Here is our target, a YCII-related domain-containing protein from Micrococcales: MTTYLVLLAGAENEWSDADPADRARWHQEHLTFGRVVGDAILGGEALAGVDTATTLRRRTGTVQLTDGPFAETAEQIGGFYLIEATDLDQVVTWCALLPEIYSIEIRPCIQLEGPEA

And here is the 76-residue minibinder we started from: SNLREFKDELLRRMEKLLKEVEDPDFIQVVRVFILYAQGKISKKSLKSVVEEALEDFPDEDDIDFFRELLEEVEEA

In silico complex, binder last:
Amino acid sequence: MTTYLVLLAGAENEWSDADPADRARWHQEHLTFGRVVGDAILGGEALAGVDTATTLRRRTGTVQLTDGPFAETAEQIGGFYLIEATDLDQVVTWCALLPEIYSIEIRPCIQLEGPEA
Amino acid sequence: SNLREFKDELLRRMEKLLKEVEDPDFIQVVRVFILYAQGKISKKSLKSVVEEALEDFPDEDDIDFFRELLEEVEEA
């Protein structure tokens, strides 16, 4: 079993401008996904819009705090799941149940250990 | 016919259904078959996910349709 981070991305205007019927359909697709995946879902959240994001950068030796996401792309992360699965094939198959409007990035998690003695 | 020909025809059938059907429950399952037809998921995963999704499916004729389609996949 491996834990996977599933990132749901899309153009934010597609979500905000959608008809109520589309939003209802997308909600139902999420509900079916949740029932089928079941206890393998370890966590997940819908995220507020990217206009609520804040980016903190300190690599240059100065603190920079800017509004917005750290990446400026056509697609923005709007939600995520944390899922336990046997392999990627299983995760991809489950994710086919999710709304087609999303671009879905699936990344296996690794276990990090602290400094060795 | 061989597996590649089966998958090509399956993809064509599923894409046609996406244009003709508006029922979101039906469409949701069609999308899983499309991934299988494209070679993106295994037969085992397709069967497992579709059978689970069908347990709460509202229309018995649609359940029968998809179960028959799974049988076609098994025989391919």

The site was mostly helical. One stretch of the target ran from Arg25 to Val36, and another from Asp89 to Leu97, continuing into a loop through Glu100. The binder faced it with its second and third helices and nearby loops. All the structures and outcomes you will see were computed, not measured, and may be mistaken.

We began with Glu52 to Ala, in the binder's third helix, where the glutamate lay against the target's Val36. The predicted effect was improved engagement, and this became the running best. Alanine kept the contact, so a methyl group apparently suited that hydrophobic neighbor without the cost of bringing a charge along.

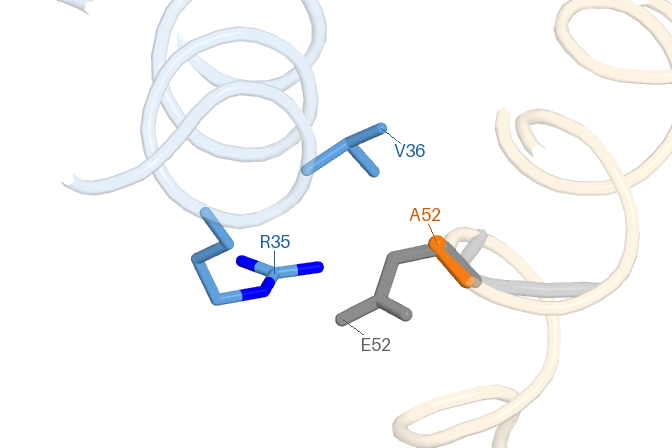
Glu52 to Ala beside the target's Arg35 and Val36, with the old side chain gray, the new one orange and target residues blue. These views use one predicted model apiece and draw its polar contacts as dashes; some don't hold up in repeat predictions, and the text doesn't count them.

Next came Glu5 to Arg with Asp56 to Pro. Glu5 had no lasting target contact, while Asp56, in a loop, formed a salt bridge with the target's Arg35. Introducing the pair increased predicted affinity, and both were kept. Arg5 stayed clear of the target, and Pro56 rested against Arg35. New hydrogen bonds joined the binder's Ala53 backbone to Arg35, and its Arg31 to the backbone of the target's Ala96 and Leu98. Proline may have steadied the loop, though neither mutation was tested alone.

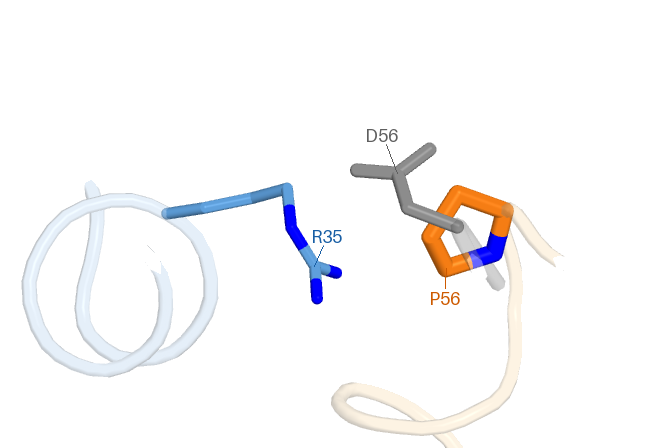
Asp56 to Pro beside the target's Arg35.

Then we tried Ser42 to Lys. This loop serine hydrogen-bonded to the target's Asp89 through both backbone and side chain. The computed verdict was a badly impaired binder. Lysine kept the backbone bond, but its side chain merely leaned on Asp89. Opposite charge, it seems, was no substitute for a short, well-placed hydroxyl.

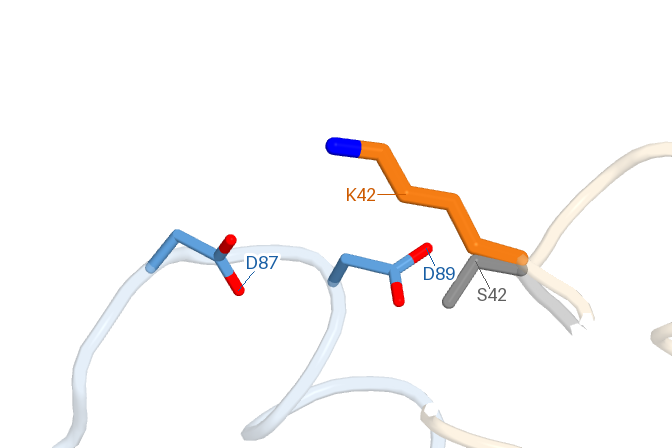
Ser42 to Lys with the target's Asp87 and Asp89.

Ser45 to Asn changed a third-helix residue that also hydrogen-bonded to the target's Asp89 and touched Thr93. This variant was expected to bind more weakly than the running best. Asparagine kept both contacts and added one with Gln90, so the contacts alone did not explain the decline.

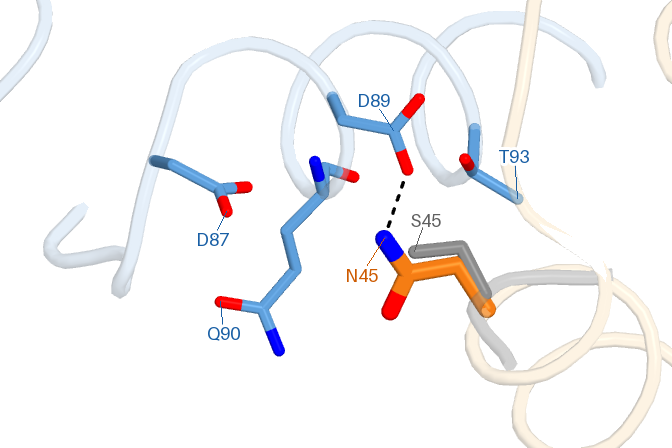
Ser45 to Asn with the target's Asp89, Gln90 and Thr93.

Ala53 to Lys came with Pro56 to Leu. Both original residues met the target's Arg35, alanine by its backbone bond and proline by packing. The pair was predicted to reduce affinity sharply. Leu56 still touched Arg35, but Lys53 lost the bond and lay against the target's Thr32. The binder's Gln28 and Arg31 also lost hydrogen bonds, suggesting that the added bulk shifted the interface.

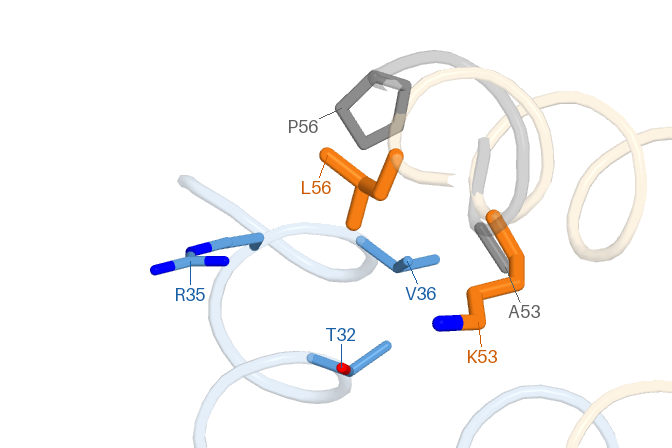
Ala53 to Lys and Pro56 to Leu with the target's Thr32, Arg35 and Val36.

Now to the second helix, and Gln28 to Leu. The glutamine nestled among the target's Glu29, Thr32 and Leu97, hydrogen-bonding to Thr32 and to the backbone of the other two. In the model, the mutation made a far looser binder, with no reliable placement on the target. Perhaps a branched hydrocarbon crowded polar groups that it could not satisfy.

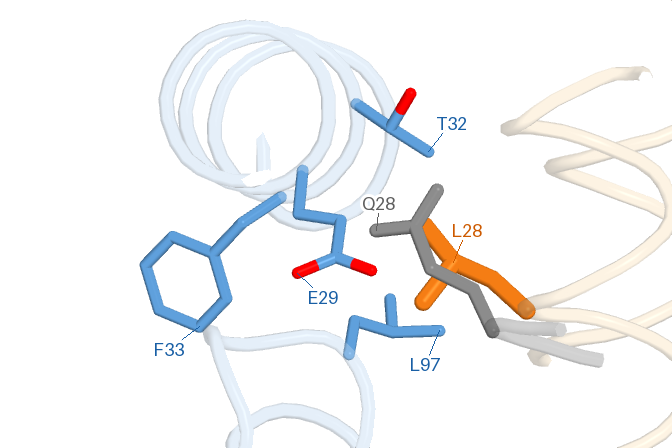
Gln28 to Leu with the target's Glu29, Thr32, Phe33 and Leu97.

With Ala52 to Asp, we returned to the residue touching the target's Val36, whose backbone by now also bonded to Arg35. Predicted engagement was greatly reduced. Both contacts survived, but as with the original glutamate, a carboxylate beside valine was probably costly to strip of water.

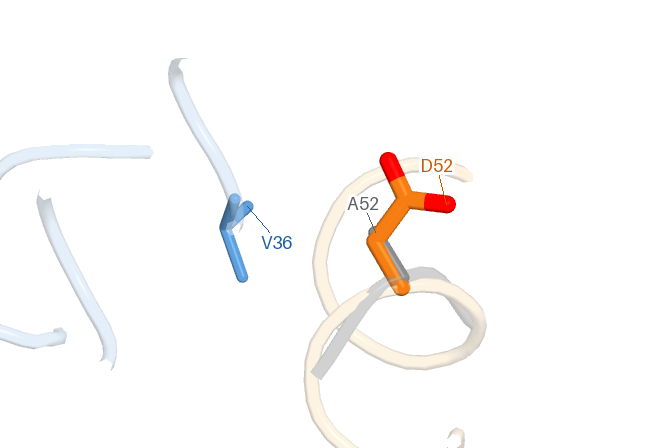
Ala52 to Asp beside the target's Val36.

Next door, Ala53 to Asn altered the other residue whose backbone held the target's Arg35. Introducing it decreased predicted affinity steeply, and the complex could not be modelled with confidence. Taken with the lysine variant, this suggested little room for a larger side chain.

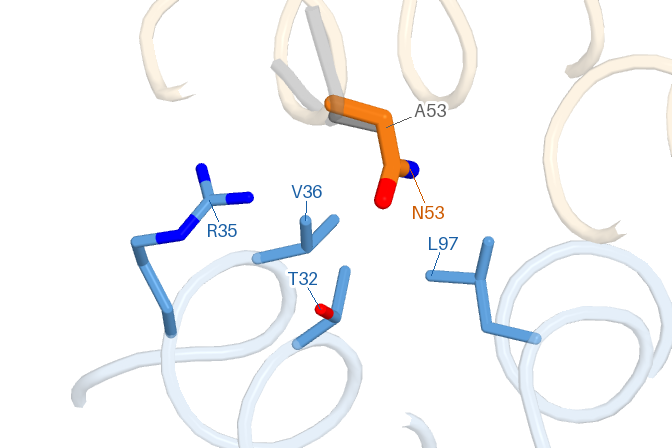
Ala53 to Asn, laid onto the earlier design's pose, with the target's Thr32, Arg35, Val36 and Leu97.

We then combined Ile41 to Val with Val49 to Thr. The loop isoleucine lay against the target's Val92 and Thr93, and the third-helix valine against Thr93 and Leu97. The computed verdict was an improved binder, and both mutations were carried forward. Those contacts persisted, and Thr49 also reached the target's Trp94. Threonine offers valine's shape with a hydroxyl, which may suit this partly polar surface, but the credit could not be divided.

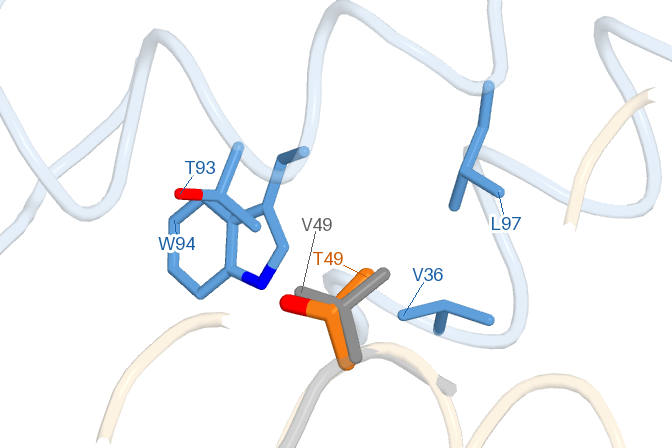
Val49 to Thr with the target's Val36, Thr93, Trp94 and Leu97.

Val41 to Ser was paired with Ala53 to Pro, changing the residues that met the target's Val92 and Thr93, and its Arg35, respectively. This variant was expected to bind far more weakly than the running best, and no trustworthy pose emerged. Serine removes hydrophobic surface and proline tends to disrupt helices, so either could have been responsible.

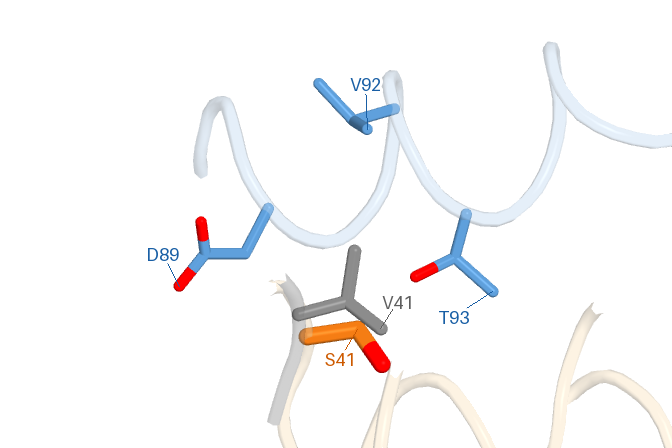
Val41 to Ser with the target's Asp89, Val92 and Thr93.

Gln28 to Gly removed the side chain that touched the target's Glu29 and Thr32 and bonded to the backbone of Glu29 and Leu97. It was predicted to enhance affinity, and it became the running best. Glycine only grazed the target's Ala96 and Leu97. The binder's Pro24 gained contact with the target's own Gln28, while the binder's Arg31 lost a salt bridge to Glu100. Plausibly this spot was cramped: glutamine had offset its bulk with hydrogen bonds, leucine could not, and glycine let the surfaces settle together.

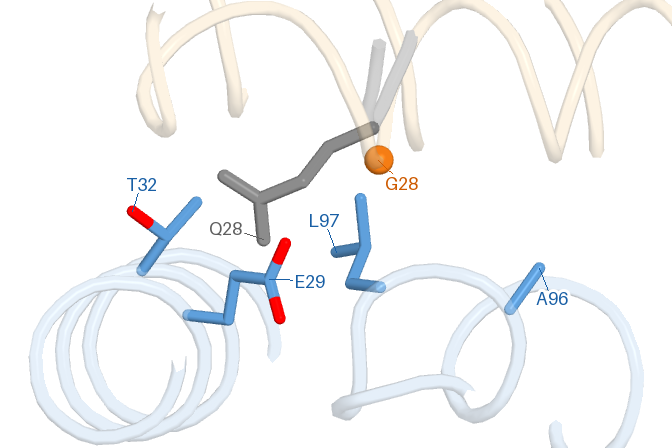
Binder Gln28 to Gly with the target's Glu29, Thr32, Ala96 and Leu97.

On this background we revisited Ser45 to Asn, with the serine now touching the target's Asp89, Gln90 and Thr93 and still bonded to Asp89. The model made it neither tighter nor looser, so serine stayed. Asparagine kept the Asp89 bond. The binder's Ser48 and Thr49 lost hydrogen bonds to Gln90, while its Arg31 regained the bridge to Glu100. Those changes may have cancelled, so the cost of asparagine seemed to depend on its surroundings.

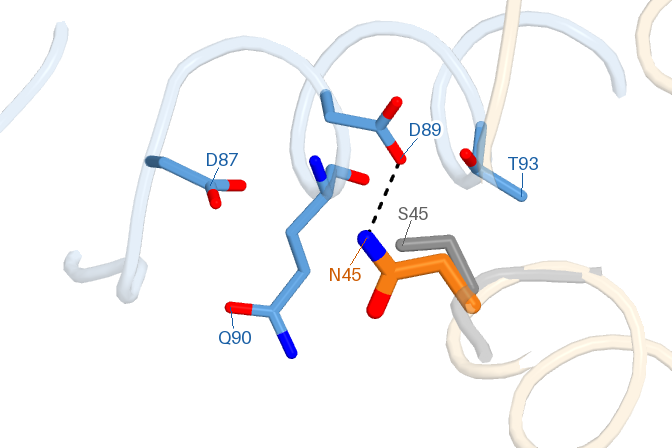
Ser45 to Asn on the Gly28 background, with the target's Asp89, Gln90 and Thr93.

Arg31 to Leu came with Ala52 to Val. The arginine bridged to the target's Glu29 and bonded to the backbone of Ala96 and Leu98, while the alanine met Arg35 and Val36. Predicted engagement fell heavily. Val52 kept its contacts, but Leu31 only brushed Ala96, and the binder's Val32 and Leu35 slipped off the target's Leu97 and Ala96. Losing arginine's polar network was the likelier cause, though valine may have contributed.

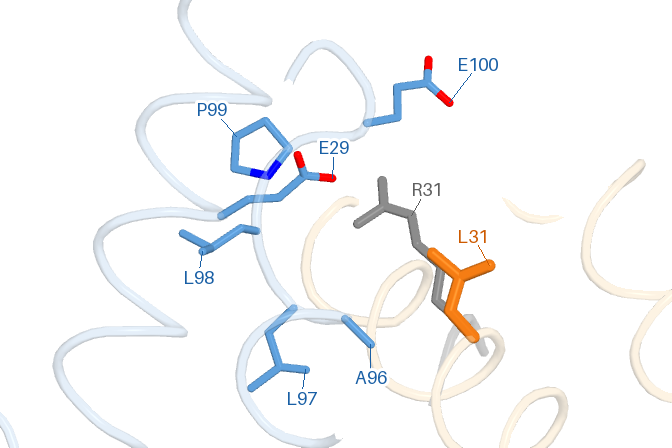
Arg31 to Leu with the target's Glu29, Ala96, Leu98 and Glu100.

Ser45 to Leu put a hydrocarbon in place of the hydroxyl bonded to the target's Asp89. Introducing it greatly decreased predicted affinity. Leucine touched Asp89 and Gln90 but could not hydrogen-bond, and the binder's Val32, Leu35 and Val41 each lost a hydrophobic contact. Its bulk may have propped the interface open.

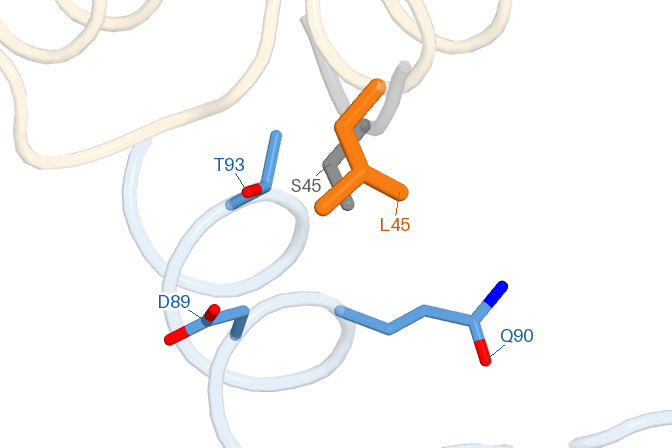
Ser45 to Leu with the target's Asp89, Gln90 and Thr93.

We tried Val29 to Met with Pro56 to Gln. The valine hardly reached the target's Leu97, and the proline rested on Arg35. The computed verdict was an impaired binder. Met29 remained peripheral, and Gln56 added a bond to the Arg35 backbone. However, the binder's Arg31 traded its bonds to the target's backbone for the Glu100 bridge, and its Thr49 left Leu97. Those losses may have outweighed the gains, whichever mutation caused them.

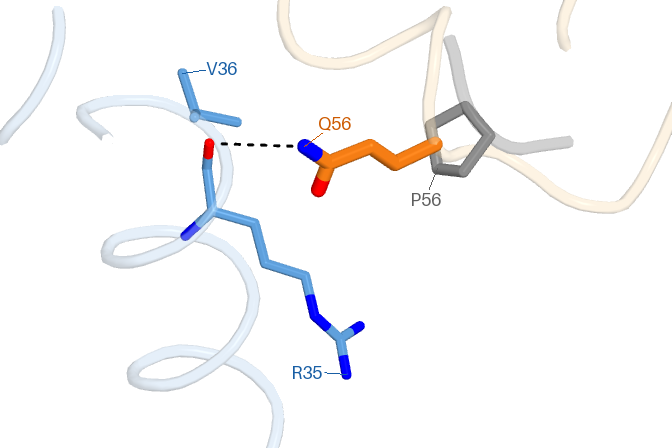
Pro56 to Gln with the target's Arg35 and Val36.

Pro24 to Gln was joined by Ser45 to Gln. The loop proline lay against the target's Arg25 and Gln28, and the serine held Asp89. This variant was expected to bind much more weakly than the running best. Gln24 only skimmed Arg25, Gln45 touched just Gln90, and the binder's Ser42 lost both bonds to Asp89. A long residue at position 45 may have dislodged that anchor, although losing the proline could also have mattered.

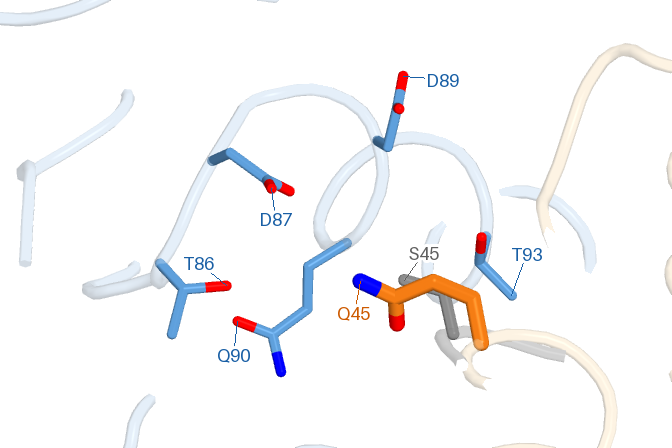
Ser45 to Gln with the target's Asp89, Gln90 and Thr93.

So the best design overall was the one completed by Gln28 to Gly, which also carried Arg5, Val41, Thr49, Ala52 and Pro56. It was predicted to bind far better than the start, with a confidently modelled interface.

Its sequence was this: SNLRRFKDELLRRMEKLLKEVEDPDFIGVVRVFILYAQGKVSKKSLKSTVEAALEPFPDEDDIDFFRELLEEVEEA

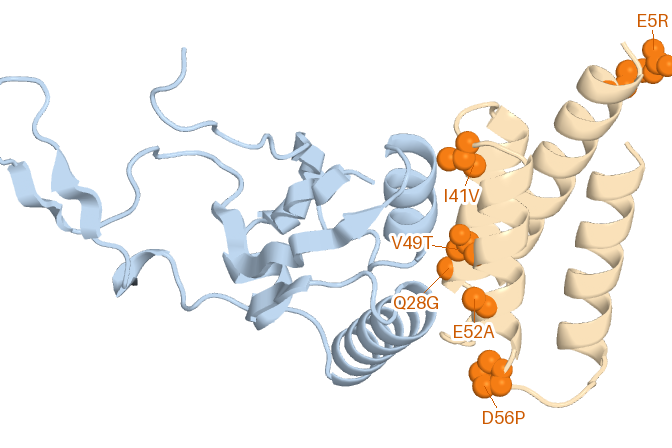
The final complex, with the target pale blue, the binder pale orange and side chains that differ from the start as orange spheres.

What, then, did this target want? The predictions favored small polar residues facing its Asp89 and Gln90: serines at binder positions 42 and 45, supported by Ser48 and Thr49. They favored arginine at 31, reaching the target's Glu29 and the backbone of Ala96 and Leu98. Hydrophobic binder residues Val32, Leu35 and Val41 covered the target's Leu97, Ala96 and Val92, and prolines at 24 and 56 lay against its Arg25 and Arg35.

Where the surfaces came close, the predictions favored very little side chain: glycine at binder position 28 and alanines at 52 and 53. They argued against leucine at 28, lysine at 42, an acid at 52, and added bulk at 45 or 53.